Biochemist: A tyrosine, one of an adjacent pair on a helix, marks the site on our target, a putative phage related protein from Selenomonas ruminantium.

The target sequence is: MQYQNRWHREHRRVNLKPVHDRIRQLRLGLMLHSYIYYKLGKSIISDAKWDDRARELVRLQKKFPSVAKKVRFAKLYQDFDGSTGFHLAGEVDAAMIRKAHFLLAIEKEFSK

The starting nanobody, numbered sequentially along its chain, is: EVQLVESGGGLVQTGDSLRLSCAASGSLSDVRELAWFRQAPGKQRELVARVRPSGSLYYADFAKVRFTISRDTAKQTVYLQMSSLRPEDTAVYYCAVAPGGERYWGQGTQVTVSS

Predicted complex (target, then binder):
């Protein structure tokens, strides 16, 4: 019994789910805001905030390459260097497009 | 539609400087990104530098120290100041603008750096 509990505790120290989730969140967000910026001609987040998130994604993909290969849109972000989101804007699906318009509607209402 | 005309290229010696200009004709009111790219013989076109209307800059690693991108919004012109030129900088340099939709390209200006 004690060996099993110690073994389980040691294995549980290697948890990469937060890294999976952060990479996914960054990829989806960079695509969404690139669509808003390049295709819709609008901006919800600043260029500085987009760049910060892009740099974070580049750092995580370098640090955890095996995790990055398993997260959605791995091929699209394979050579992503954070320089631009222009090529990301065309890869959004219908659900992302609906979300983009929803976020713009909310932002417009609150920015008065 | 936007038309882009690059100028300032030429044959220079190693260590020289050049200033490339890109003049835009037509409306740039919707521009989201202005950039310089280059393409050496037999190679793929690569980004040199880009600037956004906010002033946000990005440089490729080979350009960070030796090249400066800038713009004159009143003249609708973007510049690339190149210093300490090397033979490996030999390429056709292209201006590019990204309004909403597709990216527009100029015809390019040749830069040749001799030993």

How do they meet?

Structural biologist: That tyrosine, target Y38, meets the nanobody's CDR1 and CDR3 loops. CDR2 faces the acidic target residues D47 and D51, and CDR3 also covers target F86. All the structures and outcomes we discuss are computed predictions, untested by experiment.

Biochemist: Nanobody G100, in CDR3, only grazes target Y38. What does G100→R do?

Structural biologist: The design ranks higher and becomes the current lead. Arginine lies against target K39, L40 and G41, probably covering surface that glycine cannot reach.

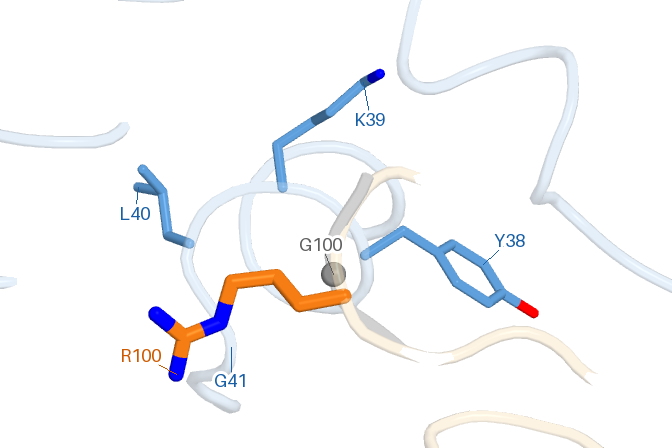
G100→R beside target Y38, K39, L40 and G41, with the old residue gray, the new one orange and the target's residues blue. Only one of the repeated predictions is pictured each time, with dashes for its possible hydrogen bonds; only those that persist from model to model count as bonds in the text.

Biochemist: In CDR2, S54 hydrogen-bonds to target D47. What about S54→R?

Structural biologist: Predicted binding is reduced. No reliable pose emerges, so the contacts cannot explain why a seemingly complementary charge hurts.

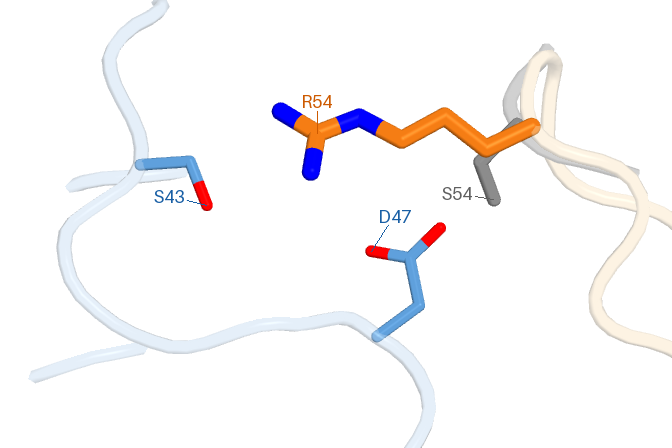
S54→R near target S43 and D47.

Biochemist: Take R100→G, E102→Q and R103→Q together. R100 covers target K39 to G41, while E102 brushes target F86 and R103 rests on it.

Structural biologist: That ranks far lower, with no dependable pose. Lost arginine packing may contribute, but the replacements cannot be separated.

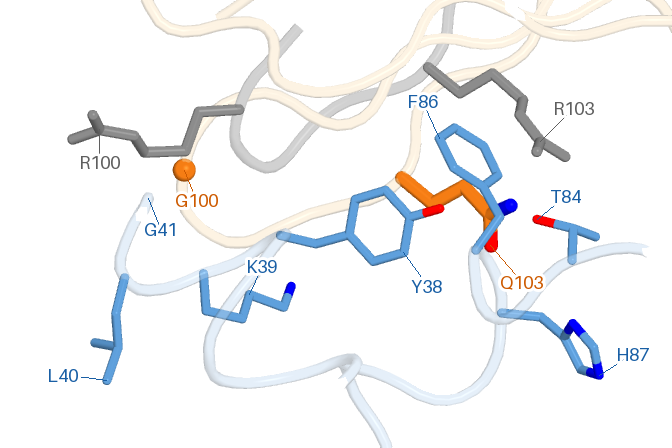
R100→G and R103→Q with target Y38 to G41 and F86.

Biochemist: R52 in CDR2 touches target Y37 and forms salt bridges with target D47 and D51. How does R52→W fare?

Structural biologist: It is predicted to be very harmful. The placement is uncertain, but removing a positive charge beside those carboxylates plausibly costs this lead dearly.

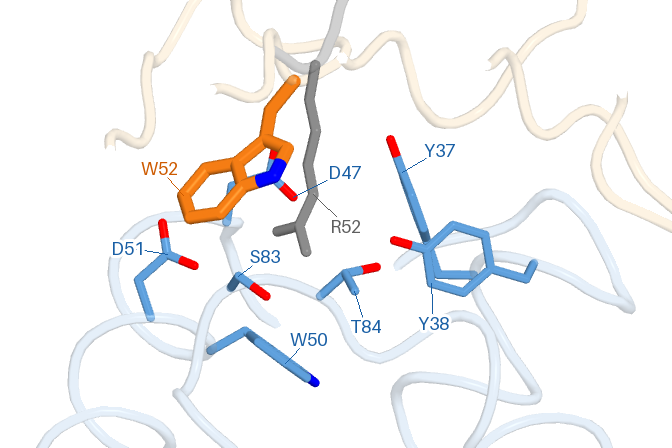
R52→W laid onto the earlier pose, near target Y37, D47, W50 and D51.

Biochemist: Suppose we combine Y58→R, R100→G and R103→Q. Y58 in CDR2 bonds to the target's D81 backbone and contacts its G82 and S83; the arginines cover its K39 to G41 and F86.

Structural biologist: The design ranks lower, and the pose shifts. R58 pairs with target D51 and bonds to the target's G82 and S83 backbone, but approaches its like-charged R55. Q103 bonds to target F86's backbone, and framework residues gain packing. Meanwhile, G100 makes little contact and nanobody R52 loses its bridge to target D51; such losses may outweigh the gains.

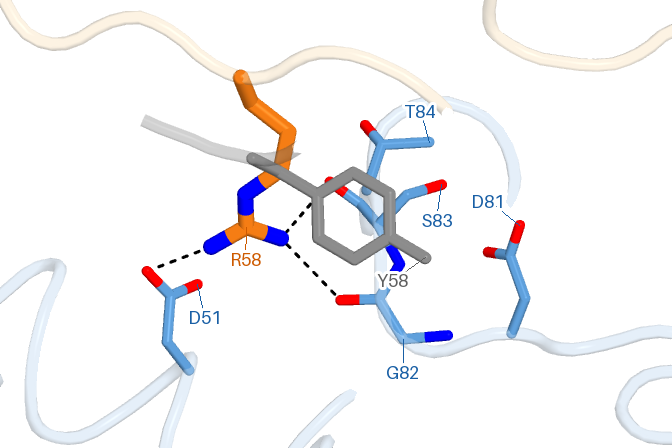
Y58→R beside target D51 and D81 to T84.

Biochemist: And R100→D, where arginine lies along target K39, L40 and G41?

Structural biologist: Predicted binding is sharply reduced, without a trustworthy pose. Aspartate is probably too short for that packing, and it adds negative charge against an already acidic site.

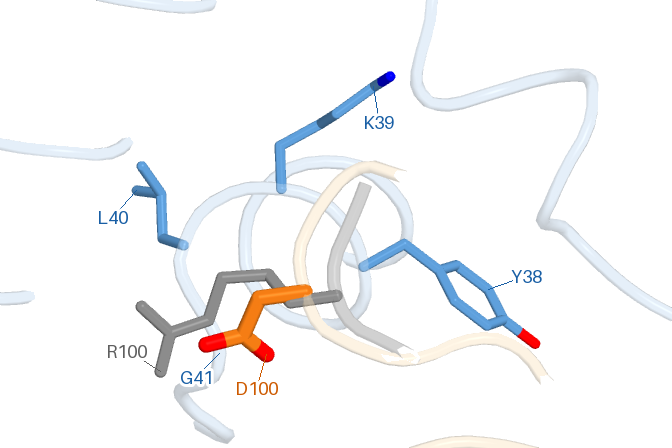
R100→D with target Y38 to G41.

Biochemist: In CDR1, R32 bonds to target Y37's backbone and contacts target Y38 and G41, while E33 hydrogen-bonds to target Y38 and T84. What of R32→K and E33→P, plus R103→Y over target F86?

Structural biologist: Together they rank far lower, and the arrangement is unresolved. Proline cannot make glutamate's side-chain hydrogen bonds, though any of these replacements could be responsible.

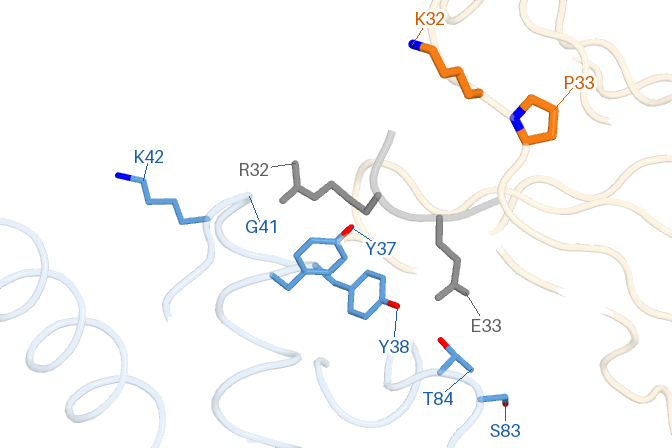
R32→K and E33→P laid onto the earlier pose, near target Y37, Y38 and T84.

Biochemist: What does Y58→R do alone, replacing the tyrosine against target D81 to S83?

Structural biologist: It is predicted to be strongly harmful, with no convincing pose. That target loop may prefer an aromatic ring. Why the earlier combination suffers less is unclear.

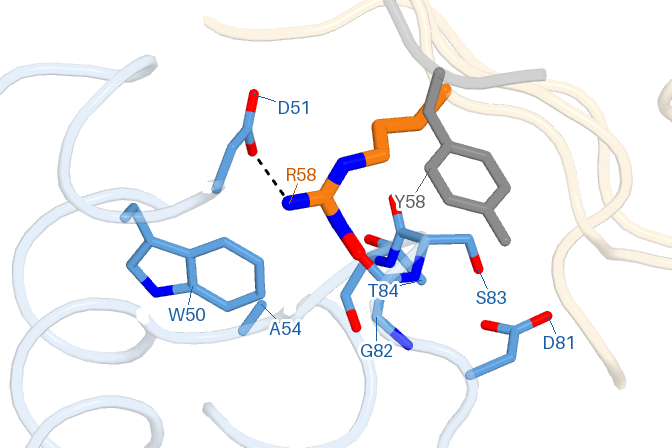
Y58→R near target D51, D81, G82 and S83.

Biochemist: How about R52→S, at the arginine bridging target D47 and D51?

Structural biologist: It ranks far lower and cannot be placed reliably. Like tryptophan, serine removes the charge, suggesting that this lead depends on those salt bridges.

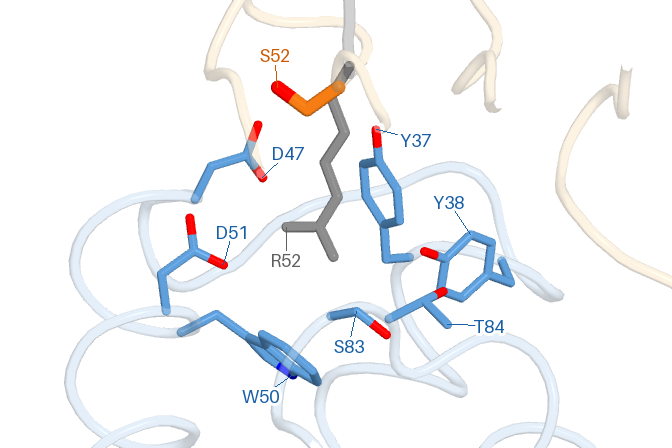
R52→S laid onto the earlier pose, near target Y37, D47 and D51.

Biochemist: And S54→D, at the serine bonded to target D47?

Structural biologist: Predicted binding is greatly reduced. The geometry is uncertain, but repulsion between neighboring carboxylates is a reasonable guess.

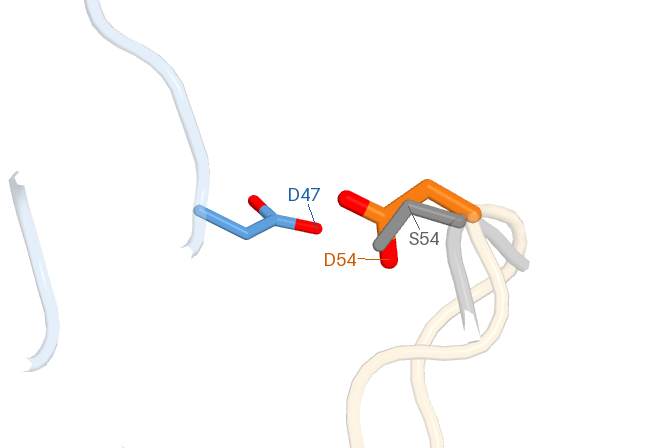
S54→D laid onto the earlier pose, beside target D47.

Biochemist: Consider R32→F, E33→G and R50→Q. The CDR1 pair holds target Y37, Y38 and T84; R50 in CDR2 pairs with target D51 and bonds to target S83's backbone.

Structural biologist: This design ranks far lower, and no clear pose results. Stripping several polar contacts at once probably matters, though no individual cost can be assigned.

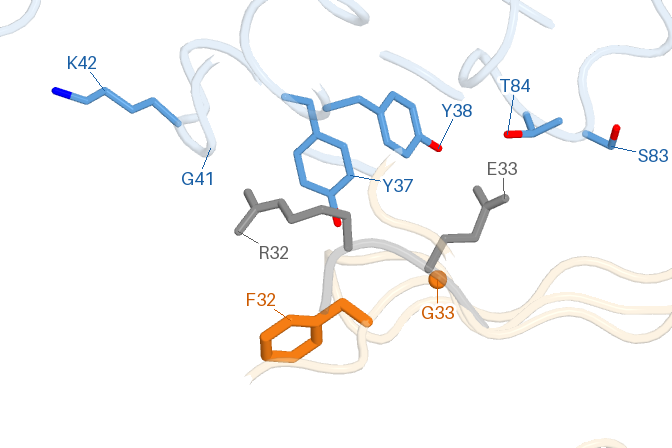
R32→F and E33→G laid onto the earlier pose, near target Y37, Y38 and T84.

Biochemist: What about R52→W, P53→K and R100→G? R52 bridges target D47 and D51, P53 skims target Y37, and R100 covers target K39 to G41.

Structural biologist: Predicted binding is improved, and all three enter the current lead. W52 nestles against target Y37, D47, W50 and D51 and hydrogen-bonds to target Y38. K53 makes a backbone hydrogen bond to target Y37, while G100 makes only glancing contact. Since tryptophan alone is predicted to be harmful, context matters. Removing proline frees a backbone NH and may let the loop seat the ring, but that effect isn't isolated from R100→G.

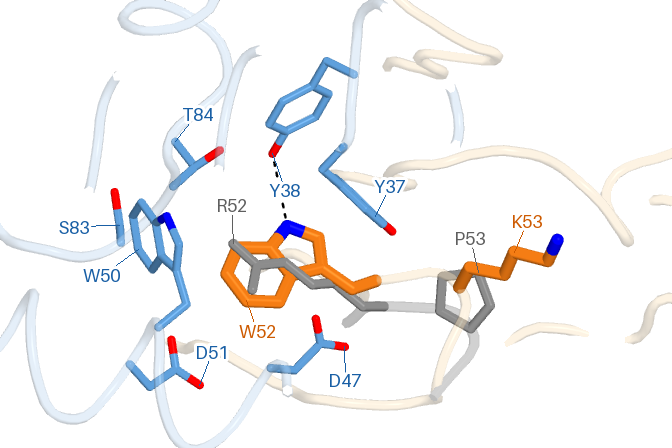
R52→W and P53→K with target Y37, Y38, D47, W50 and D51.

Biochemist: S54 still hydrogen-bonds to target D47. What does S54→R do here?

Structural biologist: It ranks far higher and becomes the current lead. R54 forms a salt bridge with target D47 and a hydrogen bond with target S43. Beside nanobody R52, this same replacement ranks lower, perhaps because the arginines compete for one carboxylate. With W52, that partner is free.

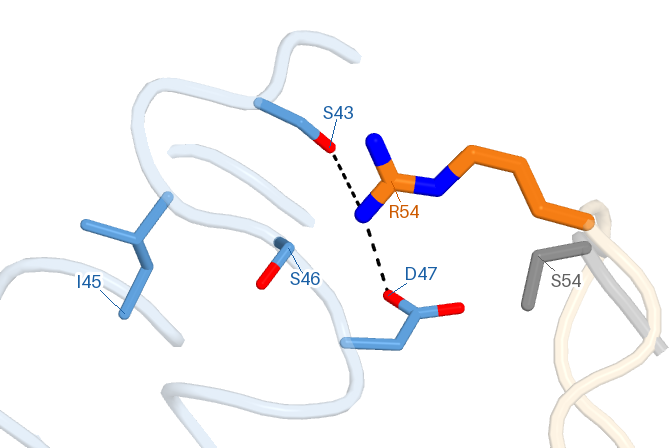
S54→R beside target S43, I45, S46 and D47.

Biochemist: Suppose W52→R and R54→S accompany R103→Q. W52 sits against target Y37 and W50, R54 holds target S43 and D47, and R103 covers target F86.

Structural biologist: The combination is predicted to be very harmful, leaving no credible pose. Undoing the tryptophan and arginine pairing is a likely cause, although R103→Q may contribute.

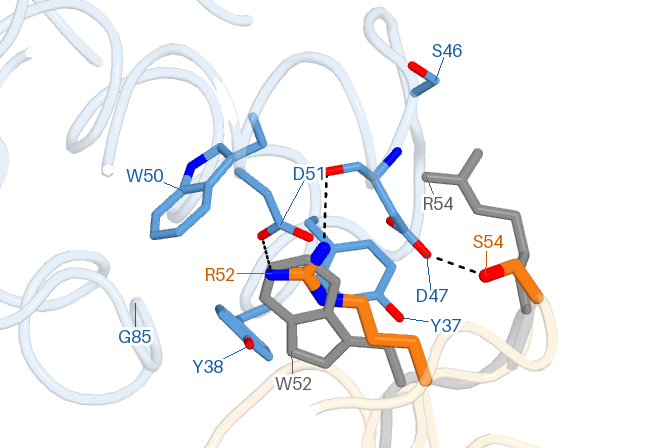
W52→R and R54→S near target Y37, D47, W50 and D51.

Biochemist: How do R32→S, Y58→W and G100→E fare? R32 contacts target Y37, Y38 and G41, Y58 leans on target S83, and G100 grazes target Y38 and F86.

Structural biologist: They rank lower. S32 keeps the backbone bond to target Y37 and touches both tyrosines, but loses target G41 and the bond to target Y38's backbone. W58 still meets target S83, E100 hardly engages, and nanobody G101 gains a backbone bond to target K39. The shorter side chain at 32 or the added negative charge could explain the drop.

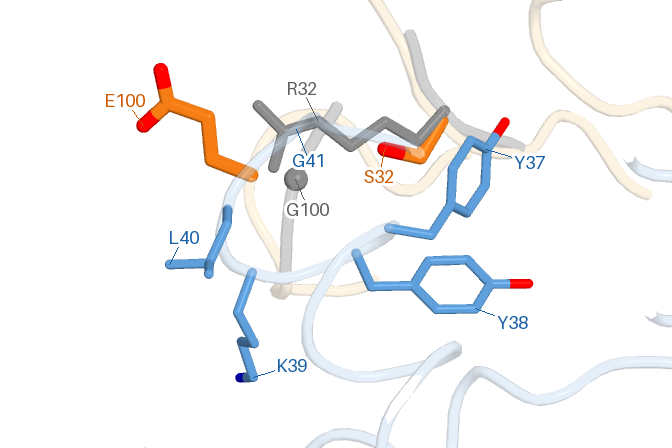
R32→S and G100→E with target Y37 to G41.

Biochemist: S56 in CDR2 touches target D47 and hydrogen-bonds to target D51. What about S56→Y with G100→D and R103→S, where glycine skims target Y38 and arginine rests on target F86?

Structural biologist: Predicted binding is much reduced. With no reliable structure, added bulk, added negative charge and lost packing all remain possible reasons.

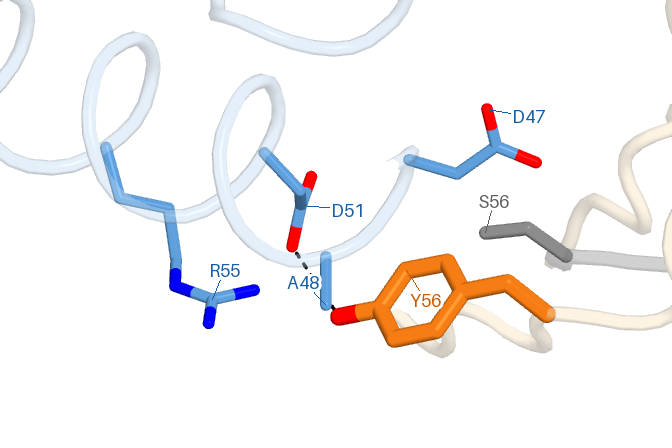
S56→Y near target D47, A48, D51 and R55.

Biochemist: And W52→R, R54→S and S56→Y? All three old residues contact target D47, with hydrogen bonds to target Y38, S43 and D51, respectively.

Structural biologist: That design ranks far lower. R52 pairs with target D47, S54 bonds to it, and Y56 contacts target A48 while keeping the bond to target D51. However, position 52 loses target W50 and Y38, nanobody R50 loses its salt bridge, and nanobody R32 loses its bond to target Y38's backbone. The new contacts apparently cannot compensate.

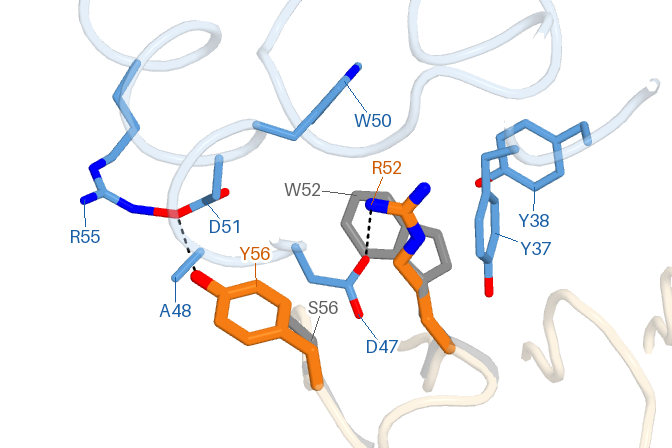
W52→R and S56→Y with target Y37, D47, A48, W50 and D51.

Biochemist: Which design is best overall?

Structural biologist: The one carrying R52→W, P53→K and S54→R, with glycine restored at 100. It ranks far higher than the start, and its interface is confidently predicted.

Its sequence is: EVQLVESGGGLVQTGDSLRLSCAASGSLSDVRELAWFRQAPGKQRELVARVWKRGSLYYADFAKVRFTISRDTAKQTVYLQMSSLRPEDTAVYYCAVAPGGERYWGQGTQVTVSS

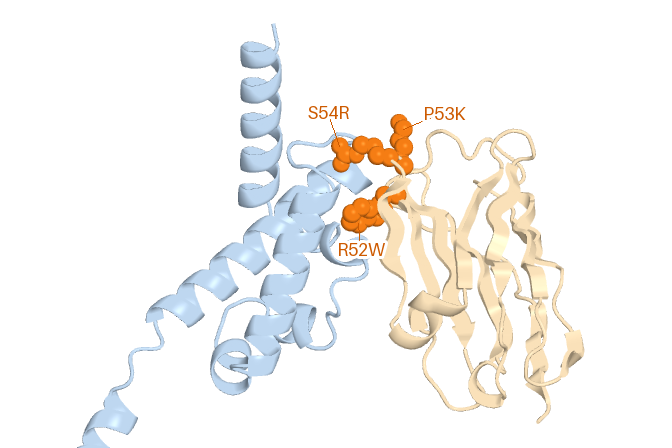
The final complex, with the target pale blue, the nanobody pale orange and side chains differing from the start as orange spheres.

Biochemist: So what does this target want from a binder?

Structural biologist: The predictions favor a CDR2 that combines aromatic packing with well-placed positive charge: W52 against target Y37 and W50, K53's backbone bonded to target Y37, R54 at target D47, and R50 at target D51. They also favor keeping nanobody R32, E33 and G101 around the target tyrosines, a small polar S56, an aromatic Y58 on target S83, and A98 and R103 over target F86, although most of those positions are never varied alone.

They disfavor aspartate at nanobody 54 or 100, arginine at 58, and removing the charge at 52 without accompanying changes. Above all, they favor judging neighbors together, since tryptophan at 52 and arginine at 54 each rank lower in one setting yet both belong to the best design.